# Side-chain replacements in a minibinder for a phage connector protein

The target is the phage gp6-like head-tail connector protein.

Target sequence: MTVTVDDLLDQLSEDDDRKPQLQIYFDTAKAYVKNAVSSDTVDAPFFSVENVSSIYDVAVLSYSMDLWINRSTTMPPTTAVDHMVGQLRGLYSSWKEAQDGQNLQTE

Starting minibinder sequence: SLEKEALNEFKKFPAESKKKGWKLANKFFDKYPDLDAKKQIEEAFKFIEEIKKDYSDEIAEAFYYMFLALFAIMNQ

The predicted pose of the binder on its target:
């Protein structure tokens, strides 16, 4: 499942008229989490892997909730978000090694 | 999944209780960054009793569901 700004709005109990403001914090959190793992567009399929997407969605939701509550786009991530990014980086390393081996076989 | 169910329960609380419960969940994990899963659960229940004393049962319950969501994902 891919987390959306509507999920964030529901978790915060905010009205739909707040959605453009929430989108700013959601996009900030999403960019942070993706770039902390990989900014290379060839790696986009990693975030769709089943166990990866669960961690990714909670990390994005968690960080965006914190950014919104504190009205900051620059505050550092919490310990919980850092932990989840670490999990994603570990999964990414394994995924990338498997993908590189697969690419050598098919190319 | 446990984290999805916990988030579904969390979102049912009043907005002010969710904001405070969320801030307290972040404070908990910042305070206890190196605990294993068993110790995290033990310390979370102590933290819940402190929240009931310092704030309210409703805020403690909101904290509980947010803790549970983060705990479930971090320990899968």
């Amino acid at each position: 499942m891919t987390v959306t700004v509507d999920d964030l709005l529901d978790q915060l109990s905010e009205d739909d008229d707040r959605k453009p403001q929430l989108q700013i914090y959601f996009d900030t959190a999403k960019a942070y989490v993706k770039n902390a793992v990989s900014s290379d567009t060839v790696d986009a399929p990693f975030f769709s892997v089943e166990n990866v997407s669960s961690i990714y969605d909670v990390a994005v939701l968690s960080y965006s909730m914190d950014l919104w509550i504190n009205r900051s786009t620059t505050m550092p991530p919490t310990t919980a978000v850092d932990h989840m990014v670490g999990q994603l980086r570990g999964l990414y390393s394994s995924w990338k090694e498997a993908q590189d081996g697969q690419n050598l076989q098919t190319e | 999944s446990l984290e999805k169910e916990a988030l579904n329960e969390f979102k049912k609380f009043p907005a002010e209780s969710k904001k405070k419960g969320w801030k307290l969940a972040n404070k908990f994990f910042d305070k206890y960054p190196d605990l294993d899963a068993k110790k995290q659960i033990e310390e979370a229940f102590k933290f819940i009793e402190e929240i009931k004393k310092d704030y309210s049962d409703e805020i403690a319950e909101a904290f509980y569901y947010m803790f549970l969501a983060l705990f479930a994902i971090m320990n899968q």

All structures and changes in binding described here are computed predictions, not laboratory observations.

## Lys18Leu

Lys18Leu, in the binder's second helix, is expected to reduce affinity relative to the starting design. The lysine hydrogen-bonds to the target's Ser13 and to the backbone of its Asp10 and Gln11. The mutant cannot be placed reliably, but a greasy leucine is probably a poor neighbour for these polar groups.

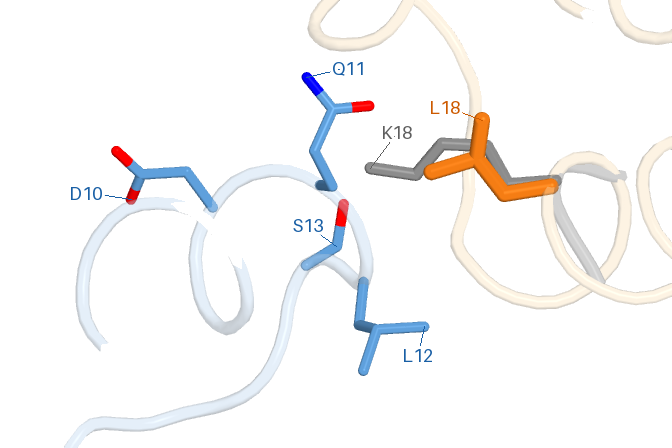
Lys18Leu laid onto the earlier design's pose, with the old side chain gray, the new one orange, and target residues Asp10, Gln11, Leu12 and Ser13 blue. Only one of the repeated predictions is pictured each time, with dashes for its possible hydrogen bonds; the text counts only contacts that most of the models share.

## Met74Ile

In the fourth helix, Met74Ile leaves predicted affinity about the same. Both side chains rest against the target's Ala80 and His83, and isoleucine adds a backbone hydrogen bond to its Gln87. One hydrophobic residue seems able to stand in for the other, and methionine stays.

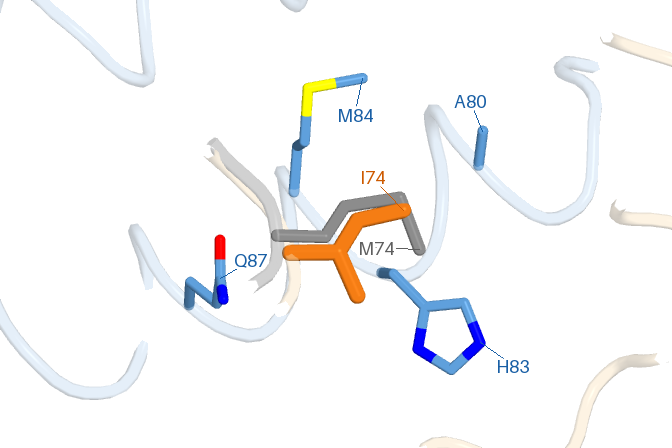
Met74Ile beside target residues Ala80, His83, Met84 and Gln87.

## Pro33Ile

The loop replacement Pro33Ile is expected to enhance affinity greatly, and it is carried forward. Proline only grazes the target's Thr79, whereas isoleucine settles against both Thr79 and His83. The larger branched side chain probably buries surface that the compact ring cannot reach. Elsewhere, binder Lys18 loses its hydrogen bond to the backbone of target Asp10.

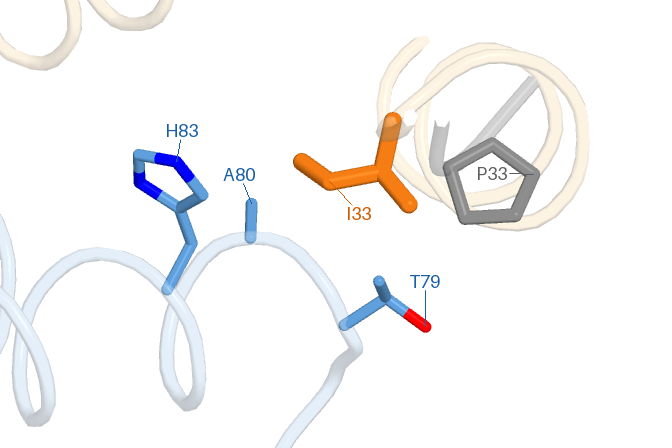
Pro33Ile with target residues Thr79, Ala80 and His83.

## Met74Gln

Predicted affinity falls sharply when Met74Gln is added to the best design so far. Glutamine keeps the contact with target His83 but loses Ala80, although binder Lys18 regains its bond to the target's Asp10 backbone. Since isoleucine is tolerated here, the likely problem is a polar amide in a spot that suits nonpolar side chains.

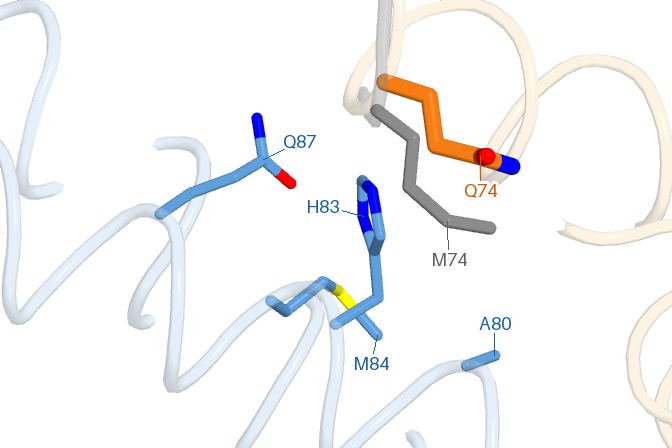
Met74Gln near the target's Ala80, His83, Met84 and Gln87.

## Ile73Tyr

Ile73Tyr, also in the fourth helix, is expected to reduce affinity substantially. Isoleucine nestles among the target's Ser54, Ile55, Val58 and Met84, and its backbone hydrogen-bonds to target Gln87. There is no dependable structure for the mutant complex, but tyrosine may be too bulky for this largely hydrophobic patch.

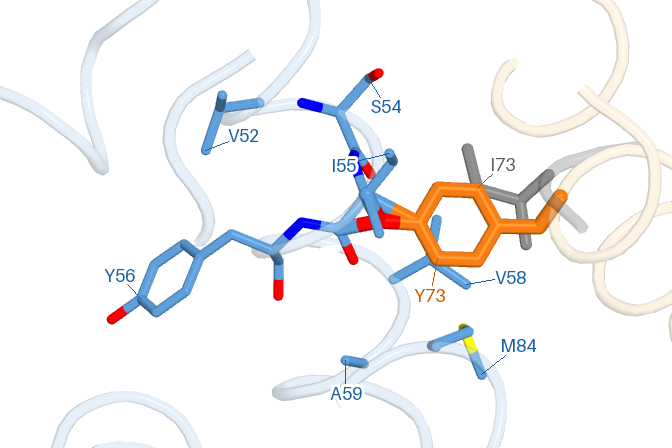
Ile73Tyr among target residues including Ser54, Ile55, Val58 and Met84.

## Phe10Val

In the first helix, Phe10Val is expected to enhance affinity, and it joins the best design so far. Phenylalanine leans on target Met65, while valine merely brushes target Gln11. Binder Lys18 gains contact with the target's Gln11 and a bond to its Asp10 backbone, and binder Trp22 stops packing against target Asp66. Removing the ring may let neighbours settle better, since valine's own contacts do not explain the gain.

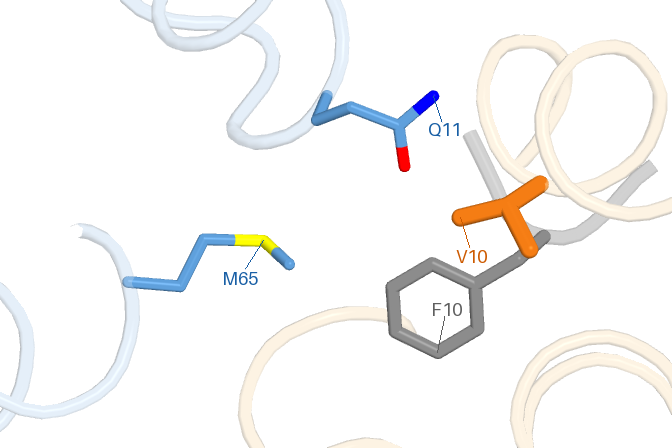
Phe10Val with target residues Gln11 and Met65.

## Asn26Ile

A large drop in affinity is predicted for Asn26Ile, in the second helix. Asparagine hydrogen-bonds to the target's Asp66 and touches its Thr78. Isoleucine touches both but cannot make the bond. Pressing a nonpolar group against a carboxylate, which prefers water or a hydrogen-bond donor, is plausibly costly.

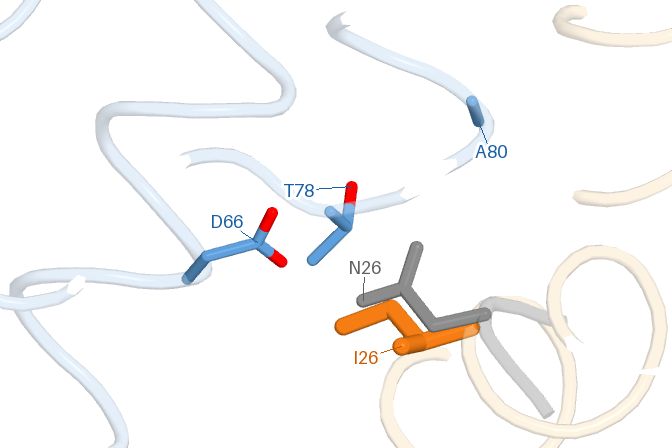
Asn26Ile beside the target's Asp66, Thr78 and Ala80.

## Lys18Asp

Lys18Asp is expected to reduce affinity severely. In the best design so far, the lysine lies against the target's Gln11 and Leu12 and bonds to Ser13 and the backbone of Asp10 and Gln11. The mutant's placement is uncertain, but its negative charge may be repelled by target Asp10 and nearby backbone oxygens.

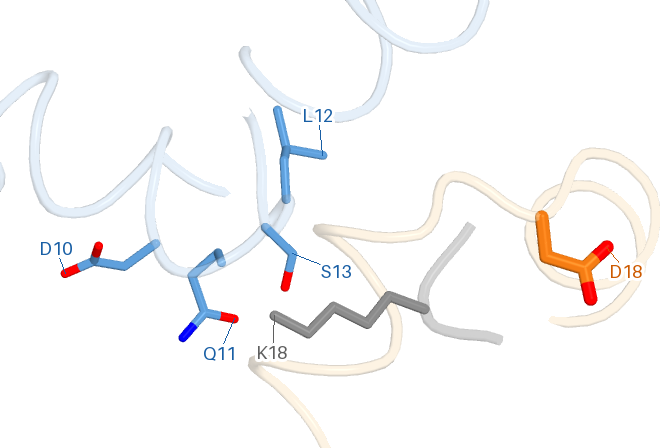
Lys18Asp overlaid on the earlier design's pose, with target residues Asp10 through Ser13.

## Trp22Phe

Predicted affinity rises with Trp22Phe, in the second helix, and this replacement is kept. Tryptophan covers the target's Ser62, Met65 and Ile69 and hydrogen-bonds to its Asp66. Phenylalanine lies against all of them without that bond.

Elsewhere, binder Lys11 gains a salt bridge to target Asp10. Binder Lys18 loses its bond to the target's Asp10 backbone and its packing against Gln11, and binder Asn26 loses its bond to target Asp66. The smaller ring may fit well enough, helped by the salt bridge, to outweigh these losses.

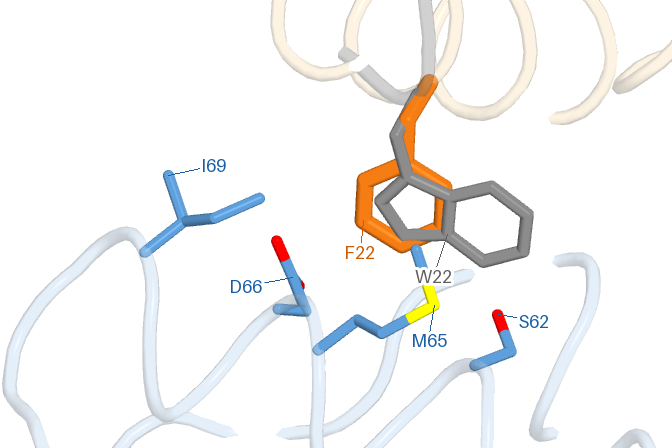
Trp22Phe with target residues Ser62, Met65, Asp66 and Ile69.

## Phe29Arg

Further along the second helix, Phe29Arg is expected to reduce affinity by a wide margin. The phenyl ring sits against target Ala80, while arginine's contacts cannot be predicted with confidence. A likely reason for the loss is that alanine's methyl group offers nothing to stabilize a charge.

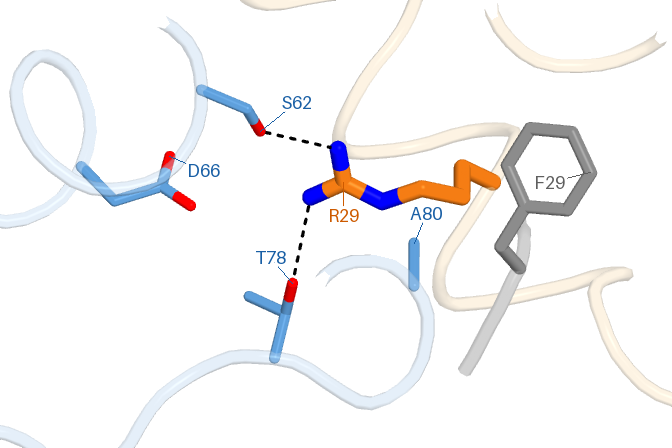
Phe29Arg near target residues Ser62, Asp66, Thr78 and Ala80.

## Lys18Asn

Lys18Asn makes little difference to predicted affinity and is not kept. Asparagine retains the hydrogen bond to the target's Gln11 backbone but gives up lysine's contacts with Leu12 and Ser13. Those contacts apparently contribute little in this design.

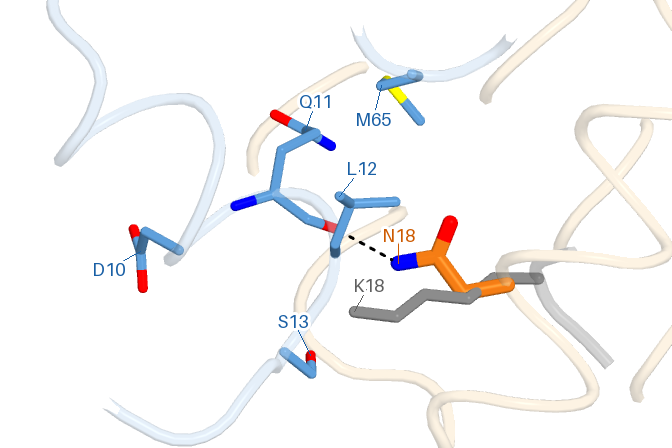
Lys18Asn with the target's Asp10 through Ser13 and Met65.

## Lys18Gly

Affinity is expected to hold steady with Lys18Gly. Glycine keeps no lasting contact with the target, where lysine reaches Gln11, Leu12 and Ser13. Meanwhile, binder Met74 gains a backbone bond to target Gln87.

Lysine stays, but it looks dispensable. Leucine and aspartate may therefore suffer from what they introduce more than from what they remove, although both appear in earlier designs, which limits the comparison.

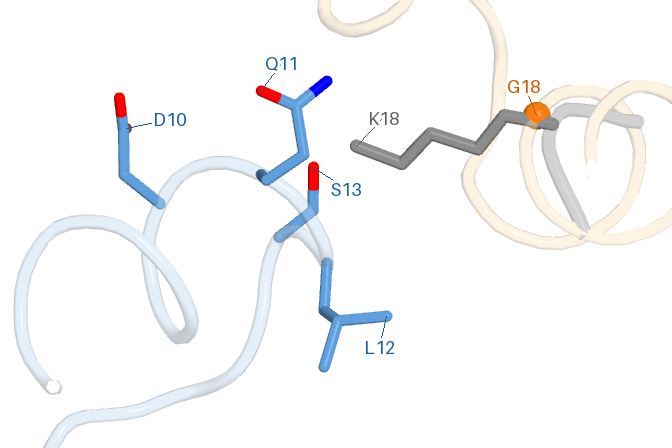
Lys18Gly beside target residues Asp10, Gln11, Leu12 and Ser13.

## Gln76Ile

At the binder's C-terminus, Gln76Ile is predicted to be neutral for affinity. Glutamine and isoleucine both touch target Ile55. A chain end may be too mobile to profit from a more hydrophobic side chain, and glutamine remains.

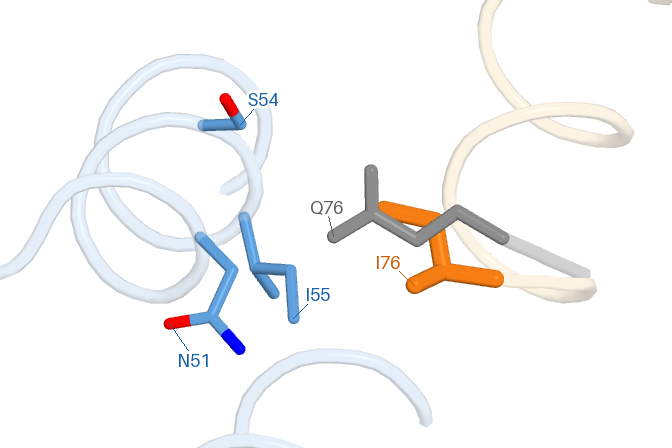
Gln76Ile with target residues Asn51, Ser54 and Ile55.

## Leu70Pro

Leu70Pro, within the fourth helix, is expected to reduce affinity greatly. Leucine makes only glancing contact with the target's Val58, Ser62, Ala80 and Met84, and the mutant has no trustworthy bound structure. Proline lacks the backbone hydrogen that a helix needs, so it probably distorts the segment carrying binder Ile73 and Met74.

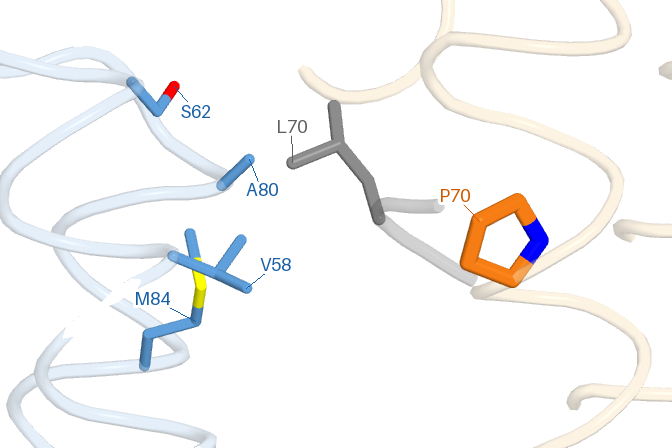
Leu70Pro laid onto the earlier design's pose, near target residues Val58, Ser62, Ala80 and Met84.

## Lys11Val

Predicted affinity hardly moves with Lys11Val, in the first helix, so lysine is retained. Valine still touches the target's Asp10 and Gln11 but forfeits the salt bridge to Asp10. Binder Lys18 may compensate, as it gains a bond to the target's Asp10 backbone and packing against Gln11 and Ser13.

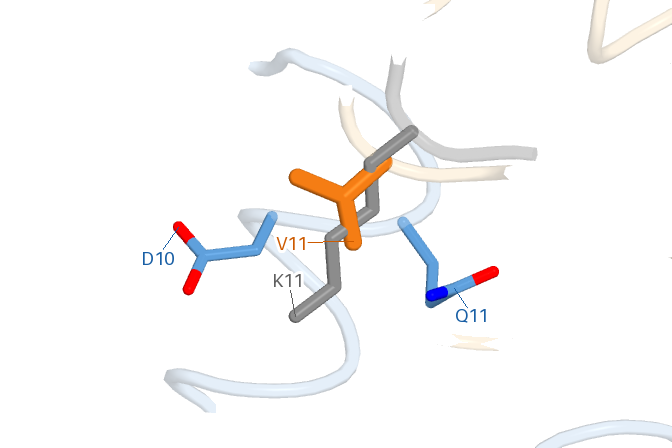
Lys11Val beside the target's Asp10 and Gln11.

## Asp30Ala

Asp30Ala, in the second helix, is expected to leave affinity much as it is, and it is not adopted. Aspartate hydrogen-bonds to the side chain and backbone of target Thr79, which alanine scarcely reaches. The backbone bond to target Gln87 also shifts from binder Ile73 to Met74. Aspartate's bonds may only repay the cost of taking it out of water.

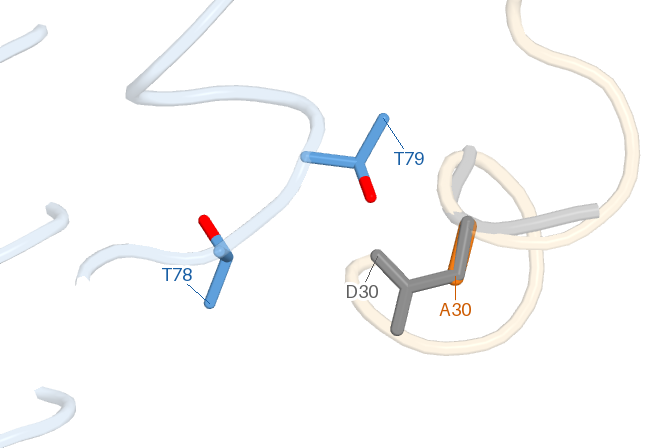
Asp30Ala with target residues Thr78 and Thr79.

## Phe29Tyr

No real change in affinity is predicted for Phe29Tyr. Either ring rests on target Ala80. Binder Met74 gains contact with target Met84 and takes over from binder Ile73 in bonding to target Gln87. Set beside the arginine result, this suggests that an uncharged aromatic ring suits the site, with or without a hydroxyl. Phenylalanine stays.

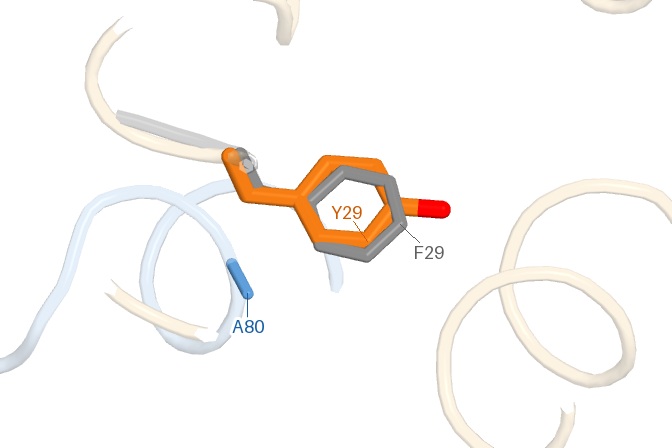
Phe29Tyr next to target Ala80.

## Gln76Leu

Gln76Leu gives about the same predicted affinity as the best design so far and is set aside. Leucine, like glutamine, lies against target Ile55. As with isoleucine, extra hydrophobicity at the terminus finds no new partner.

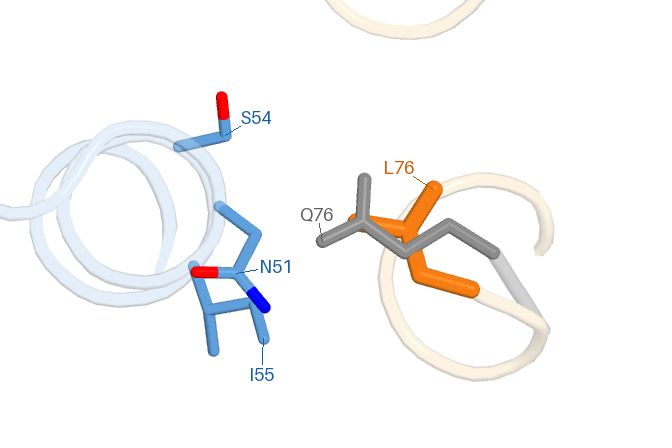
Gln76Leu near the target's Asn51, Ser54 and Ile55.

## Val10Ser

Val10Ser is expected neither to enhance nor to reduce affinity appreciably, so valine remains. Serine turns a faint touch on target Gln11 into a hydrogen bond, and binder Leu7 reaches target Leu61. However, binder Lys11 loses its salt bridge to target Asp10, and binder Lys18 loses contact with target Leu12. These changes may cancel, and small size seems to matter more here than polarity.

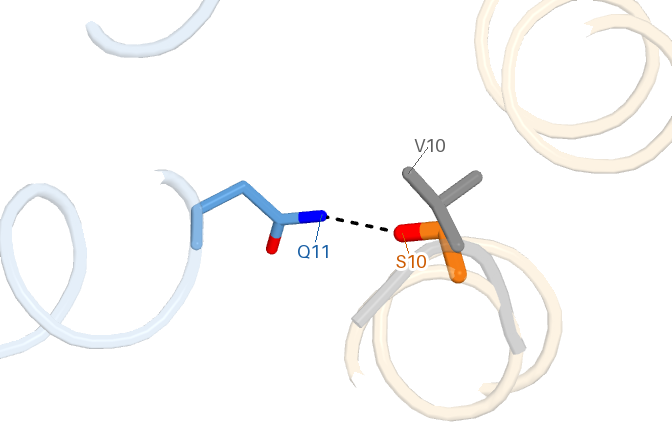
Val10Ser beside target Gln11.

## Phe10Val, Trp22Phe and Pro33Ile together

The best design overall carries Phe10Val, Trp22Phe and Pro33Ile. Its predicted affinity is far higher than that of the starting design, and its interface is modelled with confidence.

Final sequence: SLEKEALNEVKKFPAESKKKGFKLANKFFDKYIDLDAKKQIEEAFKFIEEIKKDYSDEIAEAFYYMFLALFAIMNQ

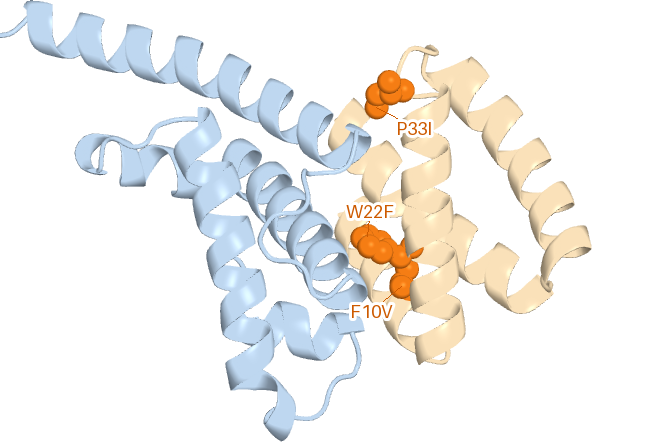
The whole final complex, with the target pale blue, the binder pale orange, and the side chains from Phe10Val, Trp22Phe and Pro33Ile as orange spheres.

## What this target wants from a binder

The predictions favor nonpolar side chains of well-matched size. On the binder, that means isoleucine at position 33 against the target's Thr79 and His83, phenylalanine at 22 across its Met65 and Ile69, and an aromatic ring at 29 over its Ala80. In the fourth helix, they favor isoleucine at 73 for the patch around target Ile55, Val58 and Met84, with methionine or isoleucine at 74 and leucine at 70.

Binder position 10 does better with a small residue. Position 26 prefers polar asparagine to isoleucine beside target Asp66, even though the final design lacks that hydrogen bond. The polar side-chain contacts of binder Lys11, Lys18 and Asp30 can each be given up with little predicted cost, and position 76 is indifferent to the replacements tried.

The predictions argue against leucine or aspartate at binder position 18, isoleucine at 26, arginine at 29, helix-breaking proline at 70, bulky tyrosine at 73 and polar glutamine at 74.